User: The target is a GTP-binding protein from Candidatus Thorarchaeota. Its sequence: MKHISLALIGDQKVGKTTIVNLLHKEFENQGTTYQLSTGDILYTIWELQTSSFEPARIEIFSKSFLEASQPYYRFVIIVSDSSRDDVDKIKISMKFLRQIFPNTRFAIIANKQDFENSFSSKQIEQMIKLPTLGLSAVDTTHRERLLNFIAYLIESDTGL
The starting nanobody: QVQLVESGGGLVQPGGSLRLSCAASGFTVEDVPMSWVRQAPGEGFEWVSSINFSGTTKDGDSAKGRFTTSRDDAKNTLYLQMSNLQPEDTGVYYCATVHVIGGLRPKRSWGQGTQVTVSS

This is the structural model for those sequences.
């Protein structure tokens, strides 16, 4: 059985829980994780509830996540509110994040795209060089967009 | 149900131009990454270009400098603008995507293809 593991990280105010809530109809809450089994594939979502990119908290989270997941089948999804300050924090943090999440693929959810002064998902992707999905997590019509992004990460854009 | 329909192929002389269209139904083109691939007679598939969720494009070696991939979200359509076509560009051109159907199960979808023939 293939086990796909997704860790959602980011600052408290960026909407991580709202992102999880877009997915919860498909996933069962298992206390500290959310799971979906589809025959030969198990999906597990881990939510880091808080962070201001605090190294100690992210390092503890990463140890548990890496221990429970498999190389090539794990992703860290960084949720951003698309503000300049938050995007700058992510950019500065990327070297550290790559060190504490070895053999792990990274992606960005650029939330709050409806705010006037937000960076676009294209701008964020160019600045950080990671696959980036833009959405508004409070807009439930964006659920399909989010599911498609997760599928894309799993299948790789070069495998089309 | 998801459908992809390519059109705009045809016969063109070397150095000519064509614009291919891929009309999508059953999903929104901005919600998925999409690709153009082609198959020359008697050969395997070759990746031509892709456009991702953010609208960023990547081009294969054969497409660089000559082909432009774009999408029109209002028409739910992907485009491939081809210029300076050469006989080596002859083949069937497909648009493709990966999308979910129920329960986060990835599915790959392809259109029927549209024939491009570059010949004097």
């Amino acid at each position: 059985m293939k086990h796909i593991s997704l860790a959602l990280i980011g600052d408290q105010k960026v909407g991580k829980t709202t992102i999880v809530n877009l997915l919860h109809k498909e996933f069962e809450n298992q206390g500290t994780t959310y799971q979906l089994s589809t025959g030969d594939i198990l999906y597990t979502i881990w939510e880091l509830q808080t962070s201001s990119f605090e190294p100690a908290r992210i390092e503890i989270f990463s140890k548990s996540f890496l221990e429970a997941s498999q190389p090539y089948y794990r992703f860290v999804i960084i949720v951003s509110d698309s503000s300049r300050d938050d995007v700058d924090k992510i950019k500065i943090s990327m070297k550290f994040l790559r060190q504490i999440f070895p053999n792990t693929r990274f992606a960005i959810i650029a939330n709050k795209q409806d705010f006037e002064n937000s960076f676009s998902s294209k701008q964020i992707e160019q600045m950080i060089k990671l696959p980036t999905l833009g959405l508004s997590a409070v807009d439930t019509t964006h659920r399909e967009r989010l599911l498609n992004f997760i599928a894309y990460l799993i299948e790789s854009d070069t495998g089309l | 149900q998801v459908q992809l329909v390519e059109s705009g192929g045809g016969l063109v002389q070397p150095g000519g131009s064509l614009r291919l269209s891929c009309a999508a139904s059953g999903f929104t083109v901005e919600d998925v990454p999409m690709s153009w691939v082609r198959q020359a007679p008697g050969e395997g598939f070759e990746w031509v270009s892709s456009i991702n969720f953010s609208g960023t494009t990547k081009d294969g070696d054969s497409a660089k400098g000559r082909f432009t991939t774009s999408r029109d979200d209002a028409k739910n359509t992907l485009y491939l603008q081809m210029s300076n076509l050469q006989p080596e560009d002859t083949g069937v051109y497909y648009c493709a995507t990966v999308h979910v159907i129920g329960g986060l199960r990835p599915k790959r979808s392809w259109g029927q293809g549209t024939q491009v023939t570059v010949s004097s």
Where does it bind?

Model: It sits against the target helix carrying R145, N148 and Y152. CDR2 reaches toward target E125, and CDR3 toward the strand residues L36 and Y43. All structures and binding effects here are computed estimates that experiments would have to confirm.

User: Does P33A/F53M/S54Y make the binder stickier?

Model: No, it is predicted to be far less sticky. Originally, binder P33 rests on target Y152, F53 on L133, N148, F149 and Y152, and S54 on S121 and K122. Losing the aromatic ring at 53 may hurt, but the variant has no reliable pose to show it. The starting design remains the current lead.

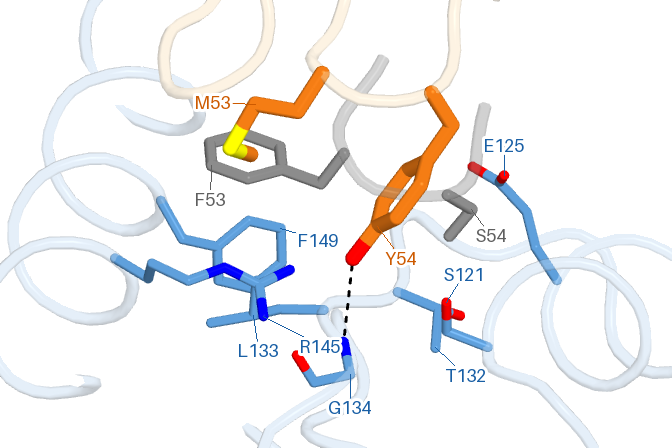
S54Y and F53M near target S121, L133 and F149, with old side chains gray, new ones orange and target residues blue. Each close-up shows one of several predicted models, with close polar atoms joined by dashes; some don't hold up in repeat predictions, and the text doesn't count them.

User: Does S54W/T97M lose or gain affinity?

Model: It loses predicted affinity and is dropped. Binder T97 in CDR3 has no steady target contact, while tryptophan may be too bulky for serine's place against target S121 and K122. The new pose is too uncertain to check.

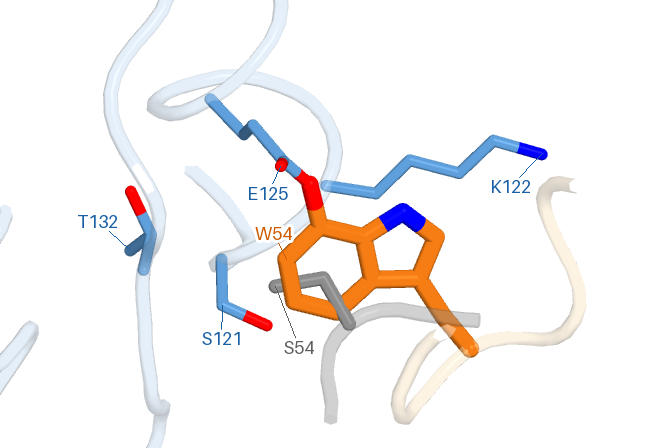
S54W beside target S121, K122 and E125.

User: Does S54N/H99R give better affinity than the current lead?

Model: Yes, better computed affinity, so it becomes the current lead. Binder N54 keeps serine's packing and adds a hydrogen bond to target E125, plausibly because the amide reaches farther. R99, like the histidine before it, only grazes the target. Elsewhere, binder G103 gains a backbone hydrogen bond to target E26, and P106 slips off target E155.

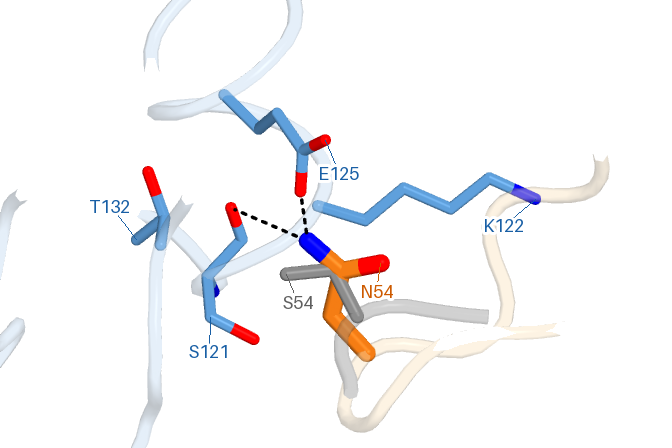
S54N beside target S121, K122 and E125.

User: Would F53D/V100W outcompete the current lead?

Model: No, it is expected to lose badly. Aspartate puts a charge where binder F53 meets a largely hydrophobic patch, and tryptophan may crowd V100's place against target L147 and N148. Both are inferences, since no dependable pose emerges.

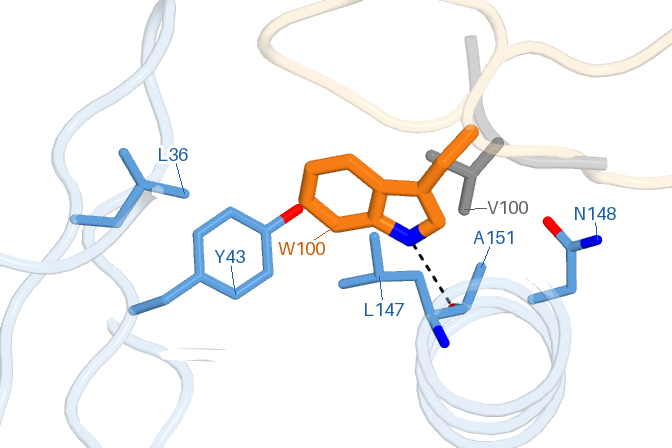
V100W near target L147, N148 and A151.

User: Judge D31T/F53Y: does binding drop?

Model: Yes, predicted binding drops sharply. In CDR1, threonine gives up D31's salt bridge to target R145, while tyrosine adds a hydroxyl to the closely surrounded ring at 53. Without a trustworthy pose, this trial leaves the cause open.

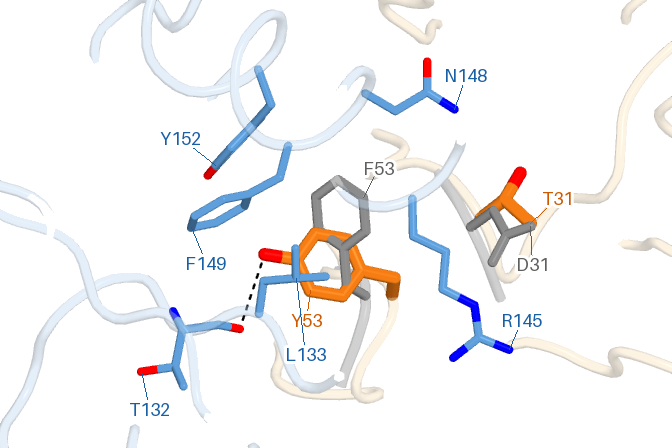
F53Y and D31T near target L133, R145 and F149.

User: Does V32P/G102E make the binder stickier?

Model: No, it is modelled as less sticky. Binder V32 rests on target N148, which proline only brushes, and position 102 hardly reaches target E26 either way. Binder D31 loses its backbone bond to target N148, and L104 its contact with target I150. Proline's rigidity or the loss of a flexible glycine may distort the loops.

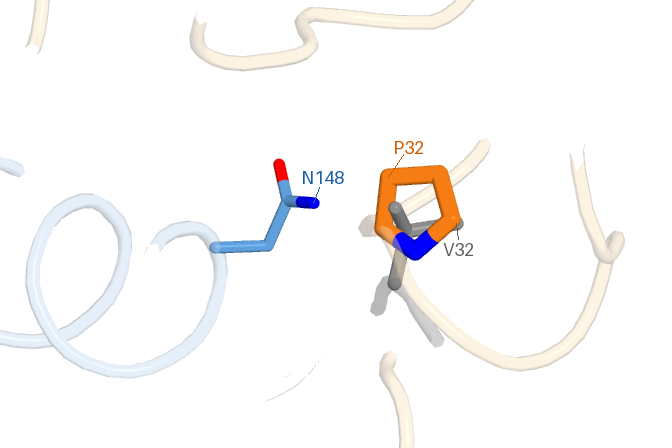
V32P beside target N148.

User: Does N54Y/G103L gain or lose affinity?

Model: It loses a great deal of predicted affinity and cannot be placed with confidence. In the current lead, binder N54 hydrogen-bonds to target E125, and G103's backbone to target E26. Another aromatic at 54 accompanies a loss, suggesting limited room, though none is tested alone.

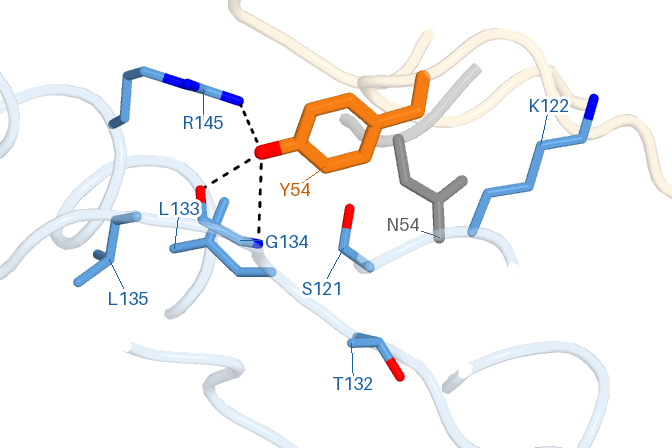
N54Y near target S121, K122 and T132.

User: Does E30R/L104G give better affinity than the current lead?

Model: No, far poorer computed affinity. Binder E30 forms a salt bridge with target R145, which arginine would probably repel. Glycine removes the side chain that L104 nestles among target F27, L36, Y43, L147 and I150. Either could be costly, and the variant's pose is unresolved.

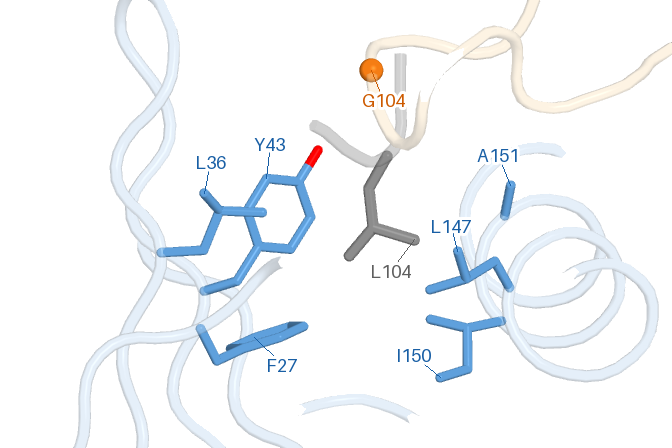
L104G laid onto the earlier design's pose, among target F27, L36, Y43 and L147.

User: Would D31N/P33F/V100L outcompete the current lead?

Model: Yes, the prediction is that it would, and all three swaps carry forward. Binder N31 trades the salt bridge with target R145 for a hydrogen bond and removes a negative charge near target E144. F33 takes over proline's contact with target Y152. L100 keeps its hold on target L147 and its backbone bond to N148, and now reaches I150 and A151, although binder L104 lets go of I150. Less repulsion and fuller hydrophobic packing may both contribute.

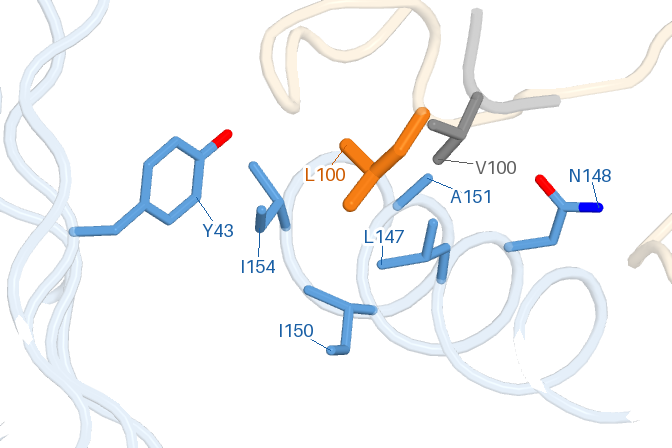
V100L among target L147, N148, I150 and A151.

User: Judge N52R/G103V: does binding drop?

Model: Yes, modelled binding drops. Binder R52 turns a hydrogen bond with target E125 into a salt bridge, and V103 adds packing against target H24 and L36. Binder E30 does lose a backbone bond to target R145, but the contacts do not readily explain the decline.

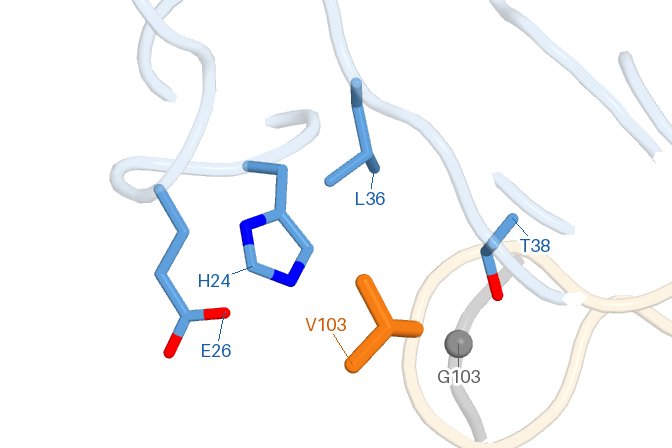
G103V near target H24, L36 and T38.

User: Does L100V/L104W make the binder stickier?

Model: No, it is predicted to be about equally sticky, so the current lead stays. Binder W104 keeps leucine's contacts and adds target L6, L23 and I150, while the shorter V100 gives up I150 and A151. A gain at one position may cancel a loss at the other.

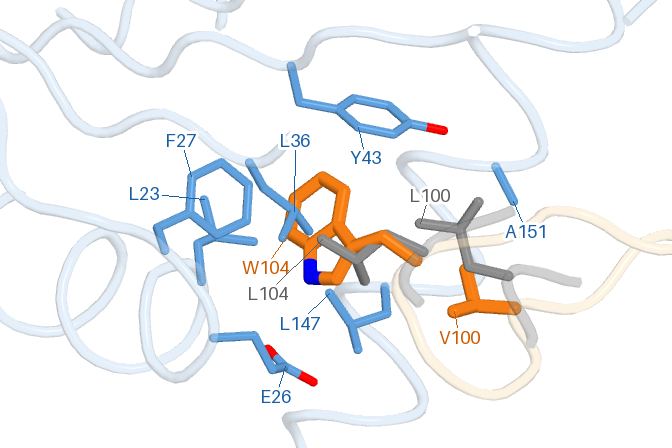
L104W and L100V near target L23, Y43, L147 and A151.

User: Does R99H/L104F lose or gain affinity?

Model: It gains computed affinity and becomes the current lead. Binder F104 retains contact with target F27, L36, Y43 and L147 and adds E26; a ring plausibly suits this partly aromatic pocket. The restored H99 only skims target N148, where arginine packs more closely. Binder F53 also gains packing and a backbone bond with target R145.

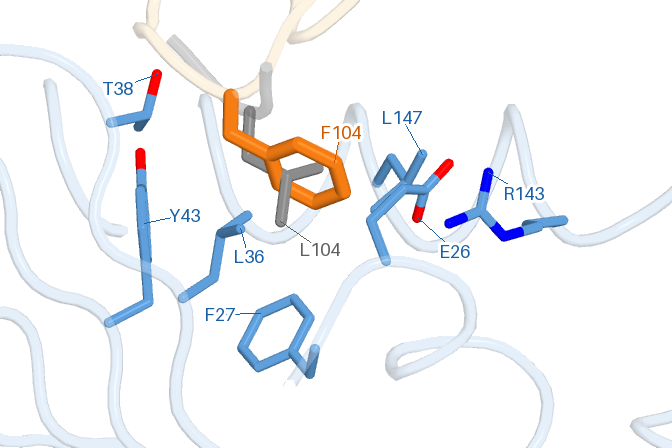
L104F among target E26, F27, L36 and Y43.

User: Does N31G/F53Y/F104M give better affinity than the current lead?

Model: No, much poorer predicted affinity. Binder G31 loses asparagine's bonds to target R145 and N148. Y53 shifts away from target L133, R145 and N148 to hydrogen-bond with E125 and T132, while M104 keeps most of phenylalanine's contacts. Binder L100 also loses its backbone bond to target N148, so a loosened grip on that helix is a plausible cause.

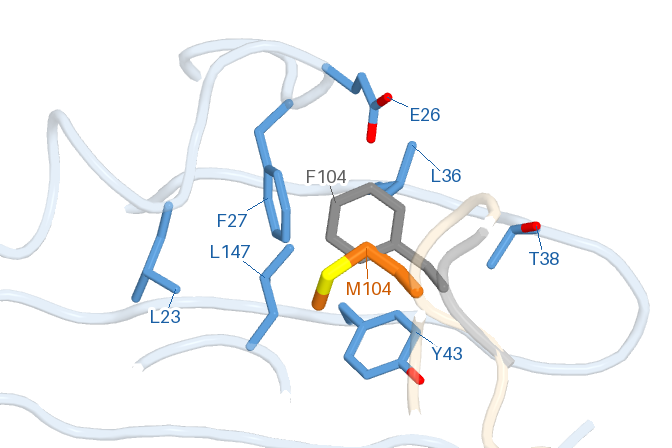
F104M among target F27, L36, Y43 and L147.

User: Would F104G/P106I outcompete the current lead?

Model: No, it is expected to lose. Binder G104 keeps the backbone bond to target Y43 but has no side chain to fill the pocket. I106 lies against target I154 and E155 just as proline does. Other contacts shift too, but the emptied pocket is the likeliest explanation.

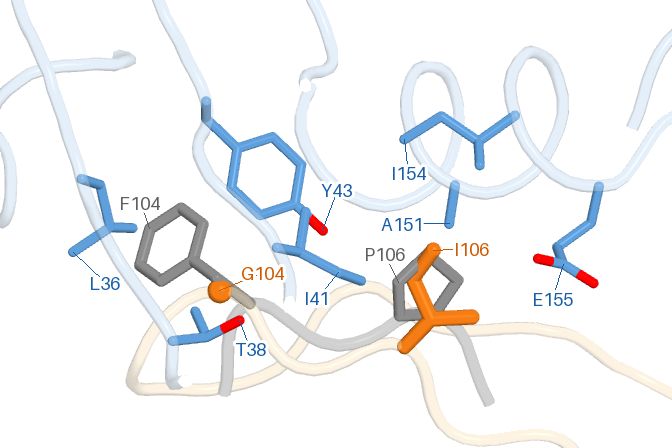
F104G and P106I near target L36, Y43, I154 and E155.

User: Judge F104W/R105N: does binding drop?

Model: No, predicted binding climbs, and both swaps are kept. Binder W104 extends to target L23 and I150 and hydrogen-bonds to E26, as suits a larger ring with an NH donor. N105 exchanges arginine's salt bridge to target D40 for packing and a hydrogen bond with T38, and binder P106 gains contact with target I41. Tryptophan now has L100 as its partner, rather than V100 as in the earlier tie, but neither trial isolates its effect.

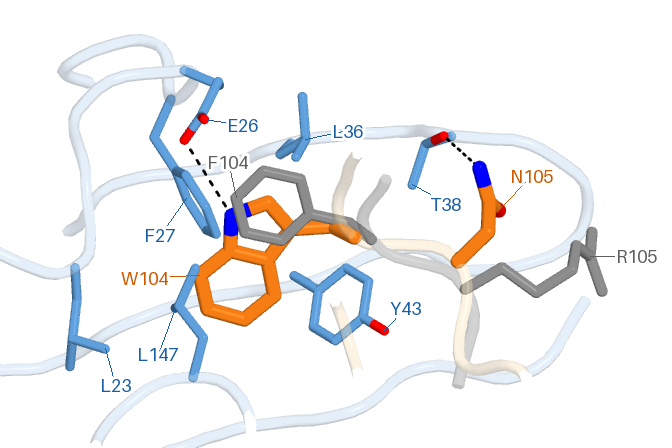
F104W and R105N near target L23, E26, T38 and Y43.

User: Which design is best overall?

Model: The one carrying D31N/P33F/S54N/V100L/L104W/R105N. It is predicted to bind far better than the start, with a confidently modelled interface. Its sequence: QVQLVESGGGLVQPGGSLRLSCAASGFTVENVFMSWVRQAPGEGFEWVSSINFNGTTKDGDSAKGRFTTSRDDAKNTLYLQMSNLQPEDTGVYYCATVHLIGGWNPKRSWGQGTQVTVSS

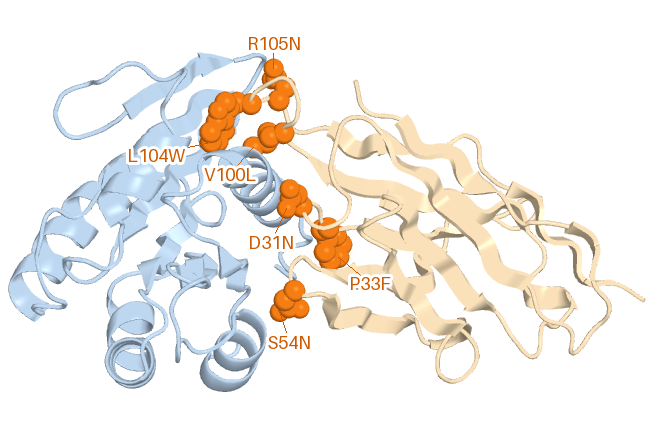
The whole final complex, target pale blue and binder pale orange, with side chains that differ from the start as orange spheres.

User: What does this target want from a binder?

Model: The predictions favor hydrophobic anchors at binder positions 53, 100 and 104. Phenylalanine at 53 fits against target L133, F149 and Y152. Leucine at 100 covers target L147, I150 and A151. A large aromatic at 104 fills the pocket lined by target F27, L36 and Y43. Binder F33 adds a ring against target Y152.

Around these, they favor neutral hydrogen-bonding side chains: asparagines at 31, 54 and 105, facing target R145, E125 and T38 respectively. The best design also keeps backbone bonds from binder 31 and 100 to target N148, and the salt bridge from binder R108 to target E155.

They disfavor variants that replace F53, put aromatics at 54, shrink 104 to glycine, or replace the glycines at 102 and 103. Every trial combines swaps, so these preferences are inferred from patterns across variants.